# Recognition of NirD by a 70-residue minibinder

A protein surface that mixes exposed hydrocarbon, free backbone groups and charged side chains poses a threefold problem: a partner must cover the first, hydrogen-bond to the second and complement the third, all from one pose. Such a surface occurs on NirD, the small subunit of nitrite reductase from Shewanella.

Target sequence: MSWINICDEKALPSFGGIAAWIENRAIAIFNLKEQGLFAICNTDPATGVSLLSRGLICELEGDIFVASPLHKQHYSLTNGQCIEDANLSVLLYRVRCENGRVWVQPTSEAIDSLSSGS

Starting binder: SRKERKKRFLQRFLDNLEELIEEAEEAEENGEEIEPDFYPDSYELKFLSYTKDELEEEYEETKEELEELQ

Folding the sequences together gives this model.
């Protein structure tokens, strides 16, 4: 439900990401410039390792992905689904830039709101 | 070509792994853990992170994959 202030937007590398620890969750935040900001769970579900913020940004077939540094799994930044394994996915988080600052809505109350279908 | 695009991806992947391996190596040498870039308060963190050994294994596998394309 609440938005958390993370950082100045200039702290986000262009076409790259950072890892934030918020409310006991590791969240990767990516800056794709004109395409906007994206936030996903930082933990790669294929390995259990928290490193997706360090992955490579790839455009494939009209969508944008991050490729994990371990085993090269590609996770969509728009829907969280893994290309290589339909049983793998990552949670998405709402993120926005407001007055030069990056804000993220973490999982506690935001997750409950999203699952109730609002 | 599709083959050339894959070669470029694998080379980018290797270059990124080299950077991550250097970071993991430095952290291990200093007795430090790899931390998130941002966190609001001090908590008892369980920030699961990568190790040098995992990255080096992936590096060697990726290097072999790239060599097979050349």
């Amino acid at each position: 439900m609440s938005w958390i202030n993370i950082c100045d937007e200039k702290a986000l590398p262009s076409f790259g990401g950072i890892a934030a620890w918020i409310e006991n969750r590791a969240i990767a935040i990516f800056n794709l410039k004109e395409q906007g900001l994206f936030a996903i769970c930082n933990t790669d579900p294929a390995t259990g390792v928290s490193l997706l913020s360090r992955g490579l940004i790839c455009e494939l077939e009209g969508d944008i992905f991050v490729a994990s540094p371990l085993h090269k799994q590609h996770y969509s930044l728009t829907n969280g689904q893994c290309i290589e394994d339909a049983n793998l996915s990552v949670l998405l988080y709402r993120v926005r830039c407001e007055n030069g600052r990056v804000w993220v809505q973490p999982t506690s109350e935001a997750i409950d709101s999203l699952s109730s279908g609002s | 070509s599709r083959k050339e695009r894959k070669k470029r991806f694998l080379q980018r992947f290797l270059d990124n792994l080299e950077e991550l391996i250097e970071e993991a190596e430095e952290a291990e040498e200093n007795g430090e853990e790899i931390e998130p870039d941002f966190y609001p308060d001090s908590y008892e963190l369980k920030f699961l992170s990568y190790t040098k050994d995992e990255l080096e294994e992936e590096y060697e596998e990726t290097k072999e994959e790239l060599e097979e394309l050349q």

The structures and effects on binding described here are a prediction model's presumably reasonable guesses, and none has been measured.

At the start, the binder's first helix lays Phe9, Phe13 and Leu20 across the patch around target Leu56 and Pro69. A long loop pairs with the backbone of target Ala19, Trp21 and Ser50, and the second helix presents glutamates to target Lys72. Each mutant is made from, and compared with, the best design so far, called the reference.

1. If we introduce p.Leu17Ile + p.Phe38Leu, we see much looser predicted binding. In the binder's loop, Phe38 rests against target Ile6, Cys7, Ala11 and Ile18 and forms backbone hydrogen bonds with target Ala19 and Trp21. Leu38 keeps no lasting contact, and the binder moves. Position 17 only grazes target Pro69 before and after, so the loop shows the clearer damage, although either substitution could be responsible.

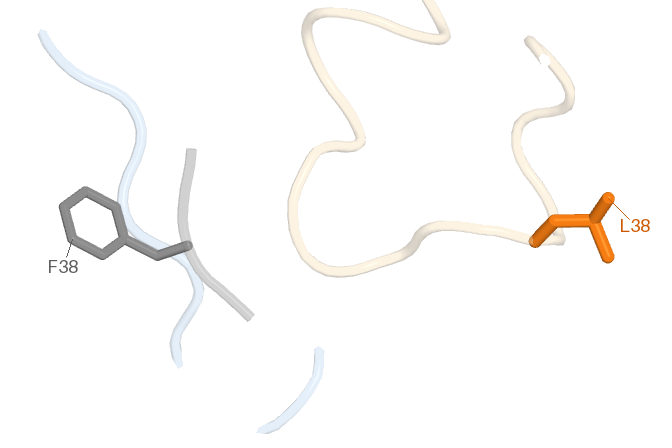
The p.Phe38Leu site, with the old binder laid onto the new pose, the old side chain gray and the new orange; target residues, otherwise blue, are too distant to be drawn. Only one of the repeated predictions is pictured each time, with dashes for its possible hydrogen bonds; the text goes by what most predictions agree on, which may be fewer bonds.

2. Should the binder carry p.Arg12Phe + p.Phe38Ser, its computed affinity falls sharply. No reliable pose emerges. Phenylalanine cannot reproduce the hydrogen bond from binder Arg12 to the backbone of target Ile57, and serine removes most of the nonpolar surface at position 38. Either loss might matter.

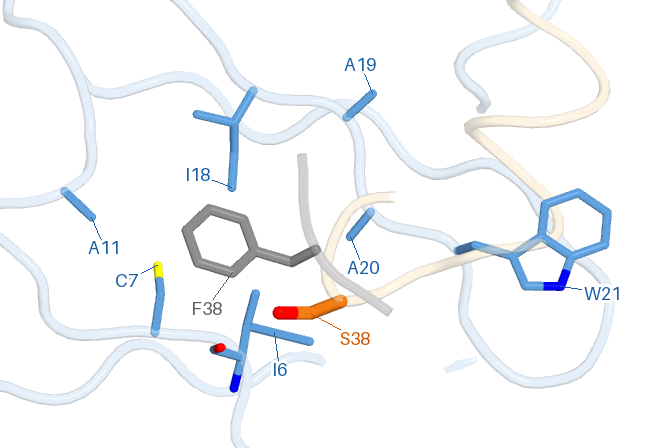
The p.Phe38Ser site, laid onto the earlier pose, with target Ile6, Cys7, Ala11 and Ile18 to Trp21.

3. The sequence containing p.Leu48Lys is predicted to bind more tightly. This loop position keeps its backbone hydrogen bond with target Ser50 and now also lies against target Val49, while binder Phe9 loses touch with target Lys72. No new salt bridge appears; plausibly, lysine's methylene groups supply the packing while its charged tip stays in water. This mutant becomes the reference.

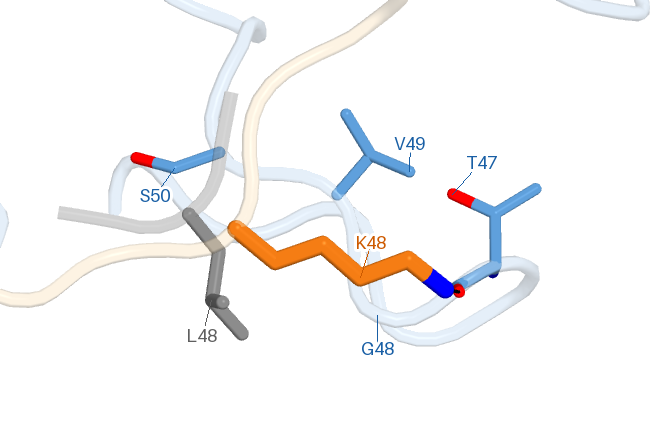
The p.Leu48Lys site beside target Thr47, Gly48, Val49 and Ser50.

4. The takeaway for p.Gln11Lys + p.Phe38Ile is that modelled binding improves. Binder position 11, on the first helix, has no persistent partner in either form. Ile38 does what Phe38 does in the reference, packing against target Ile6 and Ala20 and pairing with the backbone of target Ala19 and Trp21. A β-branched residue may suit this extended conformation, but the contacts do not explain the gain or assign it to either substitution. Both join Lys48 in the new reference.

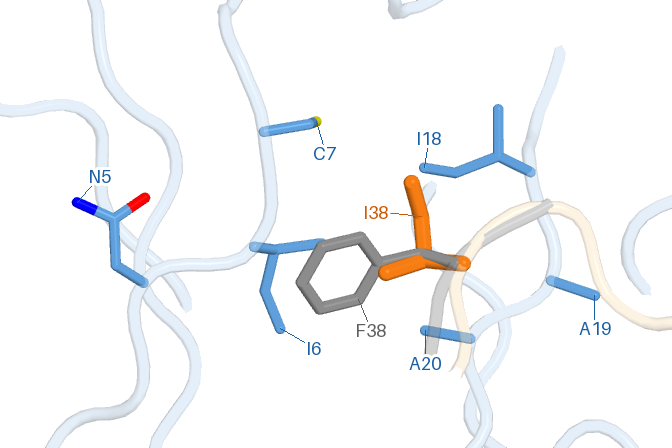
The p.Phe38Ile site among target Asn5 to Cys7 and Ile18 to Ala20.

5. The p.Phe13Met + p.Glu44Ile mutant is expected to bind far less tightly than the reference. It cannot be placed with confidence. Binder Phe13 ordinarily sits among target Leu56, Ser68, Pro69 and Lys72, whereas Glu44, in the binder's loop, makes no sustained contact. One substitution thus alters direct packing and the other removes a charge, and this pair alone cannot separate their effects.

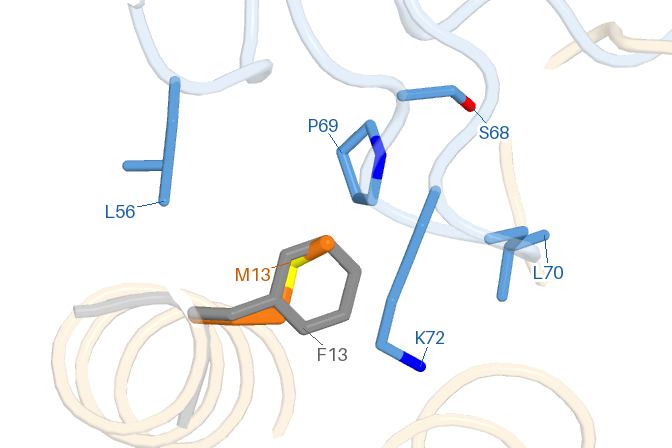
The p.Phe13Met site, laid onto the earlier pose, with target Leu56, Ser68, Pro69, Leu70 and Lys72.

6. For p.Phe13Met + p.Ser49Ala, the model expects binding to hold. Methionine gives up target Ser68 but still covers target Leu56, Pro69 and Lys72, so a flexible hydrophobic chain appears able to replace the ring. Binder Ala49 only brushes target Val49 and Ser50, and binder Phe47 gains contact with target Ala19. Suspicion for the preceding loss therefore moves toward p.Glu44Ile. The reference is unchanged.

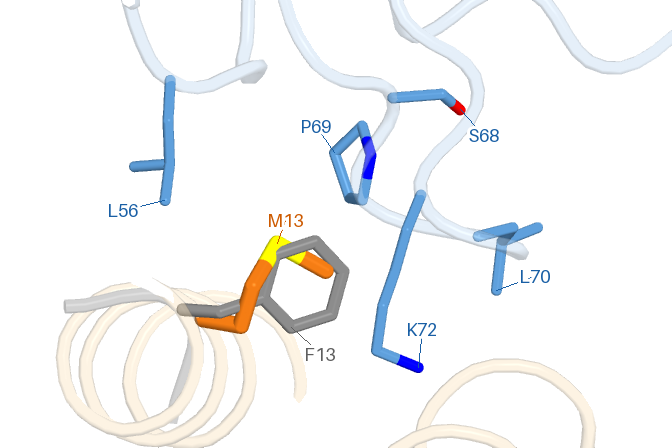
The p.Phe13Met site among target Leu56, Ser68, Pro69, Leu70 and Lys72.

7. If we introduce p.Lys46Pro, predicted binding loosens. Proline reaches target Trp21, where lysine has no regular contact. However, binder Pro36 leaves target Ala19 and Trp21, and binder Asp37 leaves target Ile18. Proline's restricted backbone probably reshapes the loop, buying a local contact at the expense of packing further along.

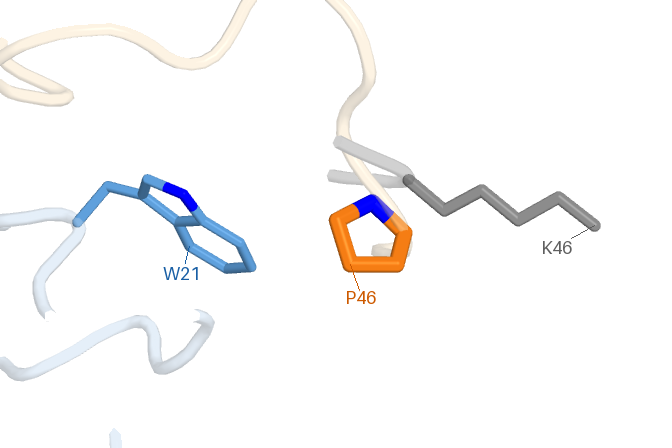
The p.Lys46Pro site beside target Trp21.

8. Should the binder carry p.Tyr43Arg + p.Glu58His, its modelled affinity drops steeply. In the loop, Arg43 abandons the tyrosine's packing against target Trp21. On the second helix, Glu58 hydrogen-bonds to both backbone and side chain of target His71 and forms a salt bridge with target Lys72. Histidine still touches target Leu70 and His71 and bonds to the former's backbone, but it lacks the negative charge and loses that network. Both substitutions plausibly contribute.

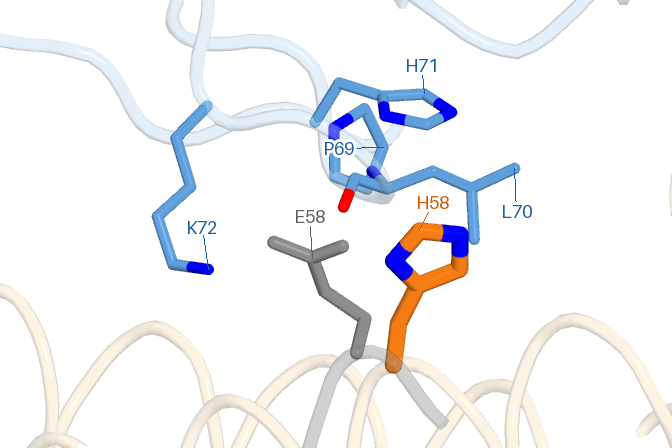
The p.Glu58His site facing target Pro69, Leu70, His71 and Lys72.

9. The sequence containing p.Asn16Ile is computed to bind more loosely. Both side chains lean on target Leu56 from the first helix, but only asparagine can hydrogen-bond to the backbone of target Arg54. The bond from binder Arg12 to target Ile57 also disappears, as does the salt bridge from binder Glu65 to target Lys72. The amide may help hold the helix in register, which undirected nonpolar contact would do less well.

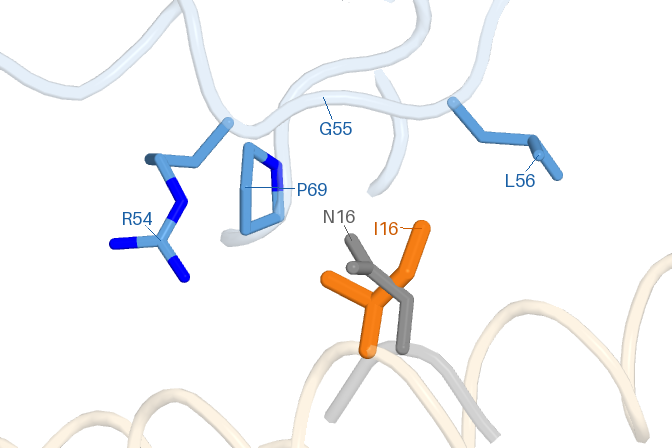
The p.Asn16Ile site with target Arg54, Gly55, Leu56 and Pro69.

10. The takeaway for p.Phe47Ile + p.Lys48Gly is that predicted binding deteriorates greatly. Binder Phe47 packs against target Ser50, whereas Ile47 merely skims target Leu51 and Arg54. Gly48 loses both the contact with target Val49 and the backbone bond to target Ser50, and the binder settles differently. Glycine can form such a bond in principle, so the loss suggests a loop made too flexible, too poorly packed, or both.

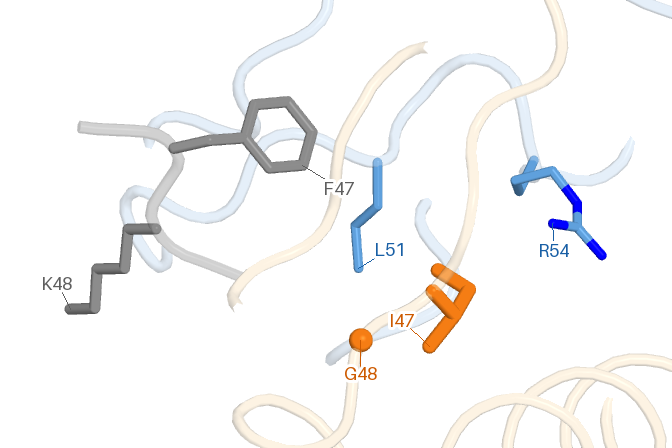
The p.Phe47Ile + p.Lys48Gly sites, with the old binder laid onto the new pose, near target Leu51 and Arg54.

11. The p.Tyr39Arg mutant should, by prediction, bind about as well as the reference. Tyrosine at this loop position scarcely reaches target Trp21, while arginine lies against it. Arginine often associates favorably with aromatic rings, but here the contact brings no evident benefit, and the substitution is not kept.

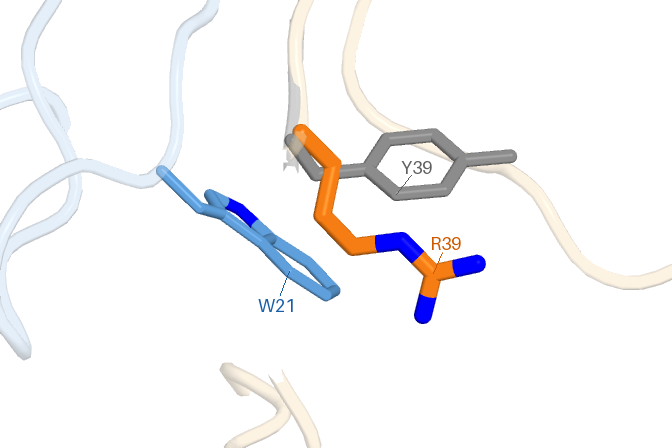
The p.Tyr39Arg site beside target Trp21.

12. For p.Phe13Met + p.Leu45Arg, the model expects binding to fall sharply. No trustworthy pose is available to show the new contacts. Because Met13 is tolerated in mutant 6, the likelier cause is Arg45, which puts a charge where the binder's leucine covers target Trp21. An effect of the combination remains possible.

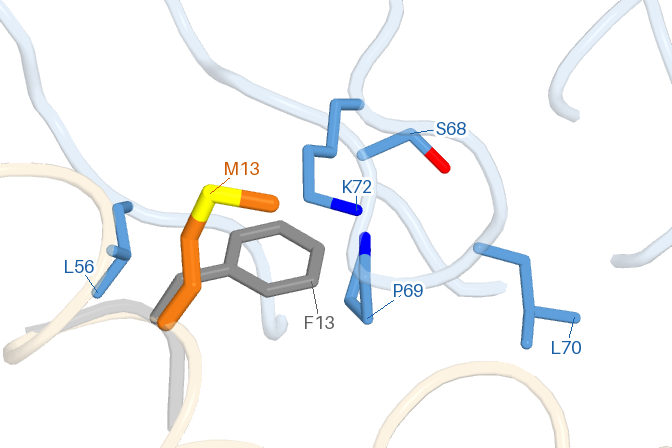
The p.Phe13Met site, laid onto the earlier pose, amid target Leu56, Ser68, Pro69, Leu70 and Lys72.

13. If we introduce p.Arg12Val, computed binding stays about level. Valine preserves the packing against target Leu56 and forfeits the hydrogen bond to the backbone of target Ile57. That bond seems dispensable, which suggests that its loss alone does not account for mutant 9. The reference keeps Arg12.

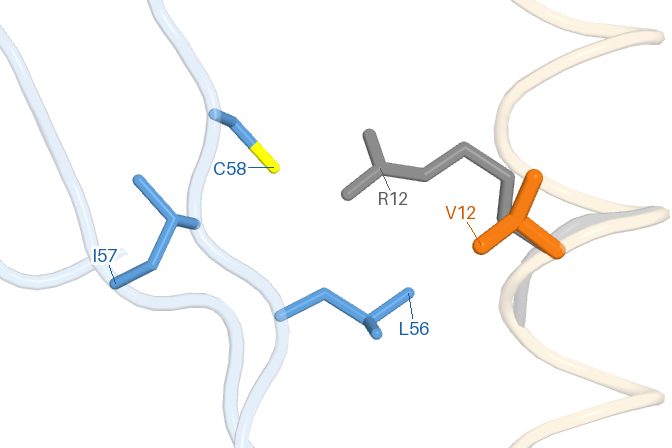
The p.Arg12Val site with target Leu56, Ile57 and Cys58.

14. Should the binder carry p.Asn16Ile + p.Phe47Pro, its predicted affinity falls a long way. Ile16 again lacks the bond to target Arg54. Pro47 touches target Trp21 and Ser50, but binder Pro36 parts from that tryptophan and binder Ile38 from target Ile6. The decline exceeds that of p.Asn16Ile alone, suggesting that proline adds a penalty by distorting the loop.

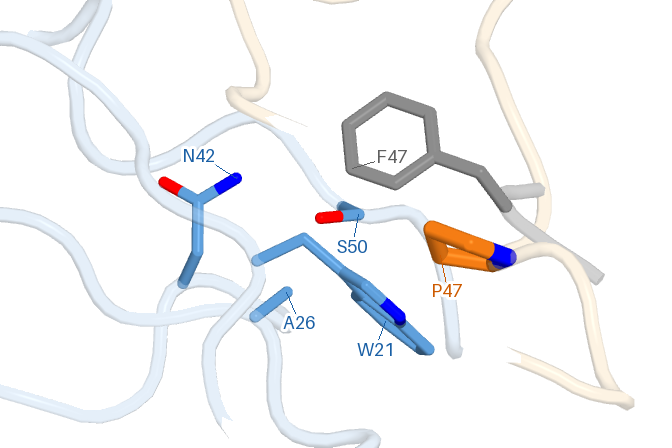
The p.Phe47Pro site with target Trp21, Ala26, Asn42 and Ser50.

15. The sequence containing p.Leu17Ser is modelled as binding much more loosely. In the present reference, binder Leu17 packs against target Pro69. Serine loses this contact, the pose changes, and binder Phe9, Leu10 and Phe13 separate from target His74, Lys72 and Ser68, respectively. Leucine probably helps seat the whole first helix, a role for which a small polar residue is poorly suited.

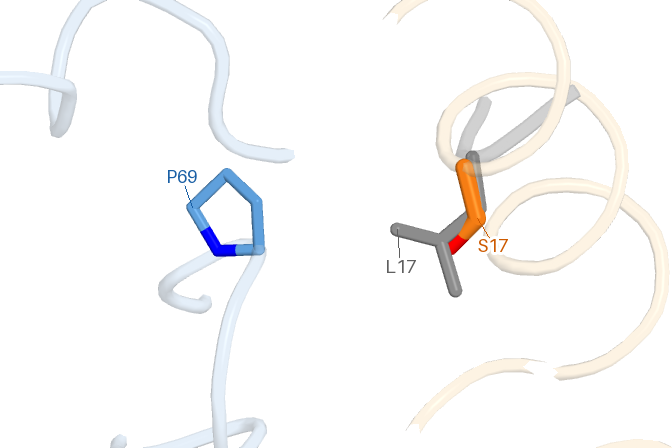
The p.Leu17Ser site near target Pro69.

16. The takeaway for p.Phe47Val + p.Thr62Asp is that expected binding deteriorates severely. Locally, little seems amiss: Val47 still meets target Ser50, and Asp62, on the second helix, exchanges a hydrogen bond to target Lys72 for a salt bridge. Yet binder Pro36 and Asp37 lose their packing along target Ile18, Ala19 and Trp21, as in mutant 10. The Phe47 ring may support the loop, although no mutant tests it alone.

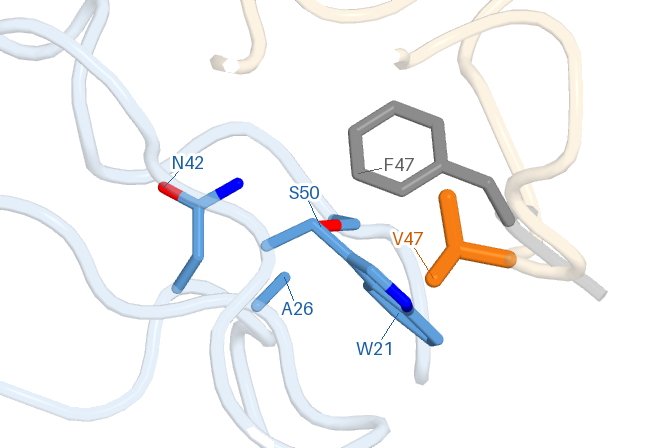
The p.Phe47Val site with target Trp21, Ala26, Asn42 and Ser50.

17. The p.Leu17Phe mutant is predicted to bind far less tightly than the reference. Without a dependable pose, the fate of the contact with target Pro69 is unknown. Since serine also fares badly here, the position seems to demand a particular size and shape as well as hydrophobicity, and the ring may be too bulky.

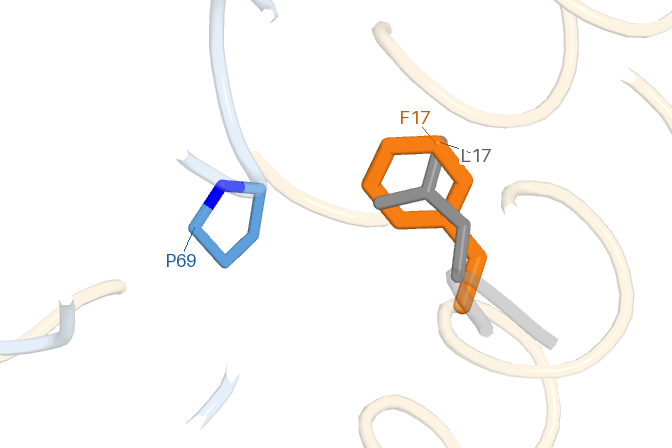
The p.Leu17Phe site near target Pro69.

The best design overall is mutant 4, which carries p.Gln11Lys + p.Phe38Ile + p.Leu48Lys. Its interface is modelled with confidence, and its predicted binding is far better than that of the starting binder.

Final binder: SRKERKKRFLKRFLDNLEELIEEAEEAEENGEEIEPDIYPDSYELKFKSYTKDELEEEYEETKEELEELQ

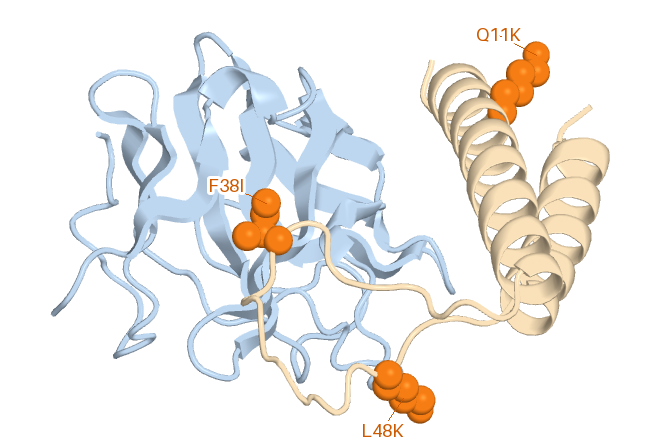
The final complex, with the target pale blue, the binder pale orange and the side chains that differ from the start as orange spheres.

The predictions favor a first helix that covers target Leu56 and Pro69 with well-fitted nonpolar side chains: Phe9, Leu20, phenylalanine or methionine at 13, and leucine rather than serine or phenylalanine at 17. Binder position 16 is better served by a hydrogen-bonding asparagine than by isoleucine, while position 12 accepts valine. On the second helix, they favor keeping Glu58 opposite target His71 and Lys72, although the evidence comes from a double mutant.

In the loop, the predictions favor backbone pairing with target Ala19, Trp21 and Ser50, made through isoleucine at binder position 38 and lysine at 48. Paired substitutions also argue, less firmly, for retaining binder Tyr43, Glu44, Leu45 and Phe47. New prolines or glycines at positions 46 to 48 are best avoided, as is any local gain that pulls binder Pro36 and Asp37 away from the target strand.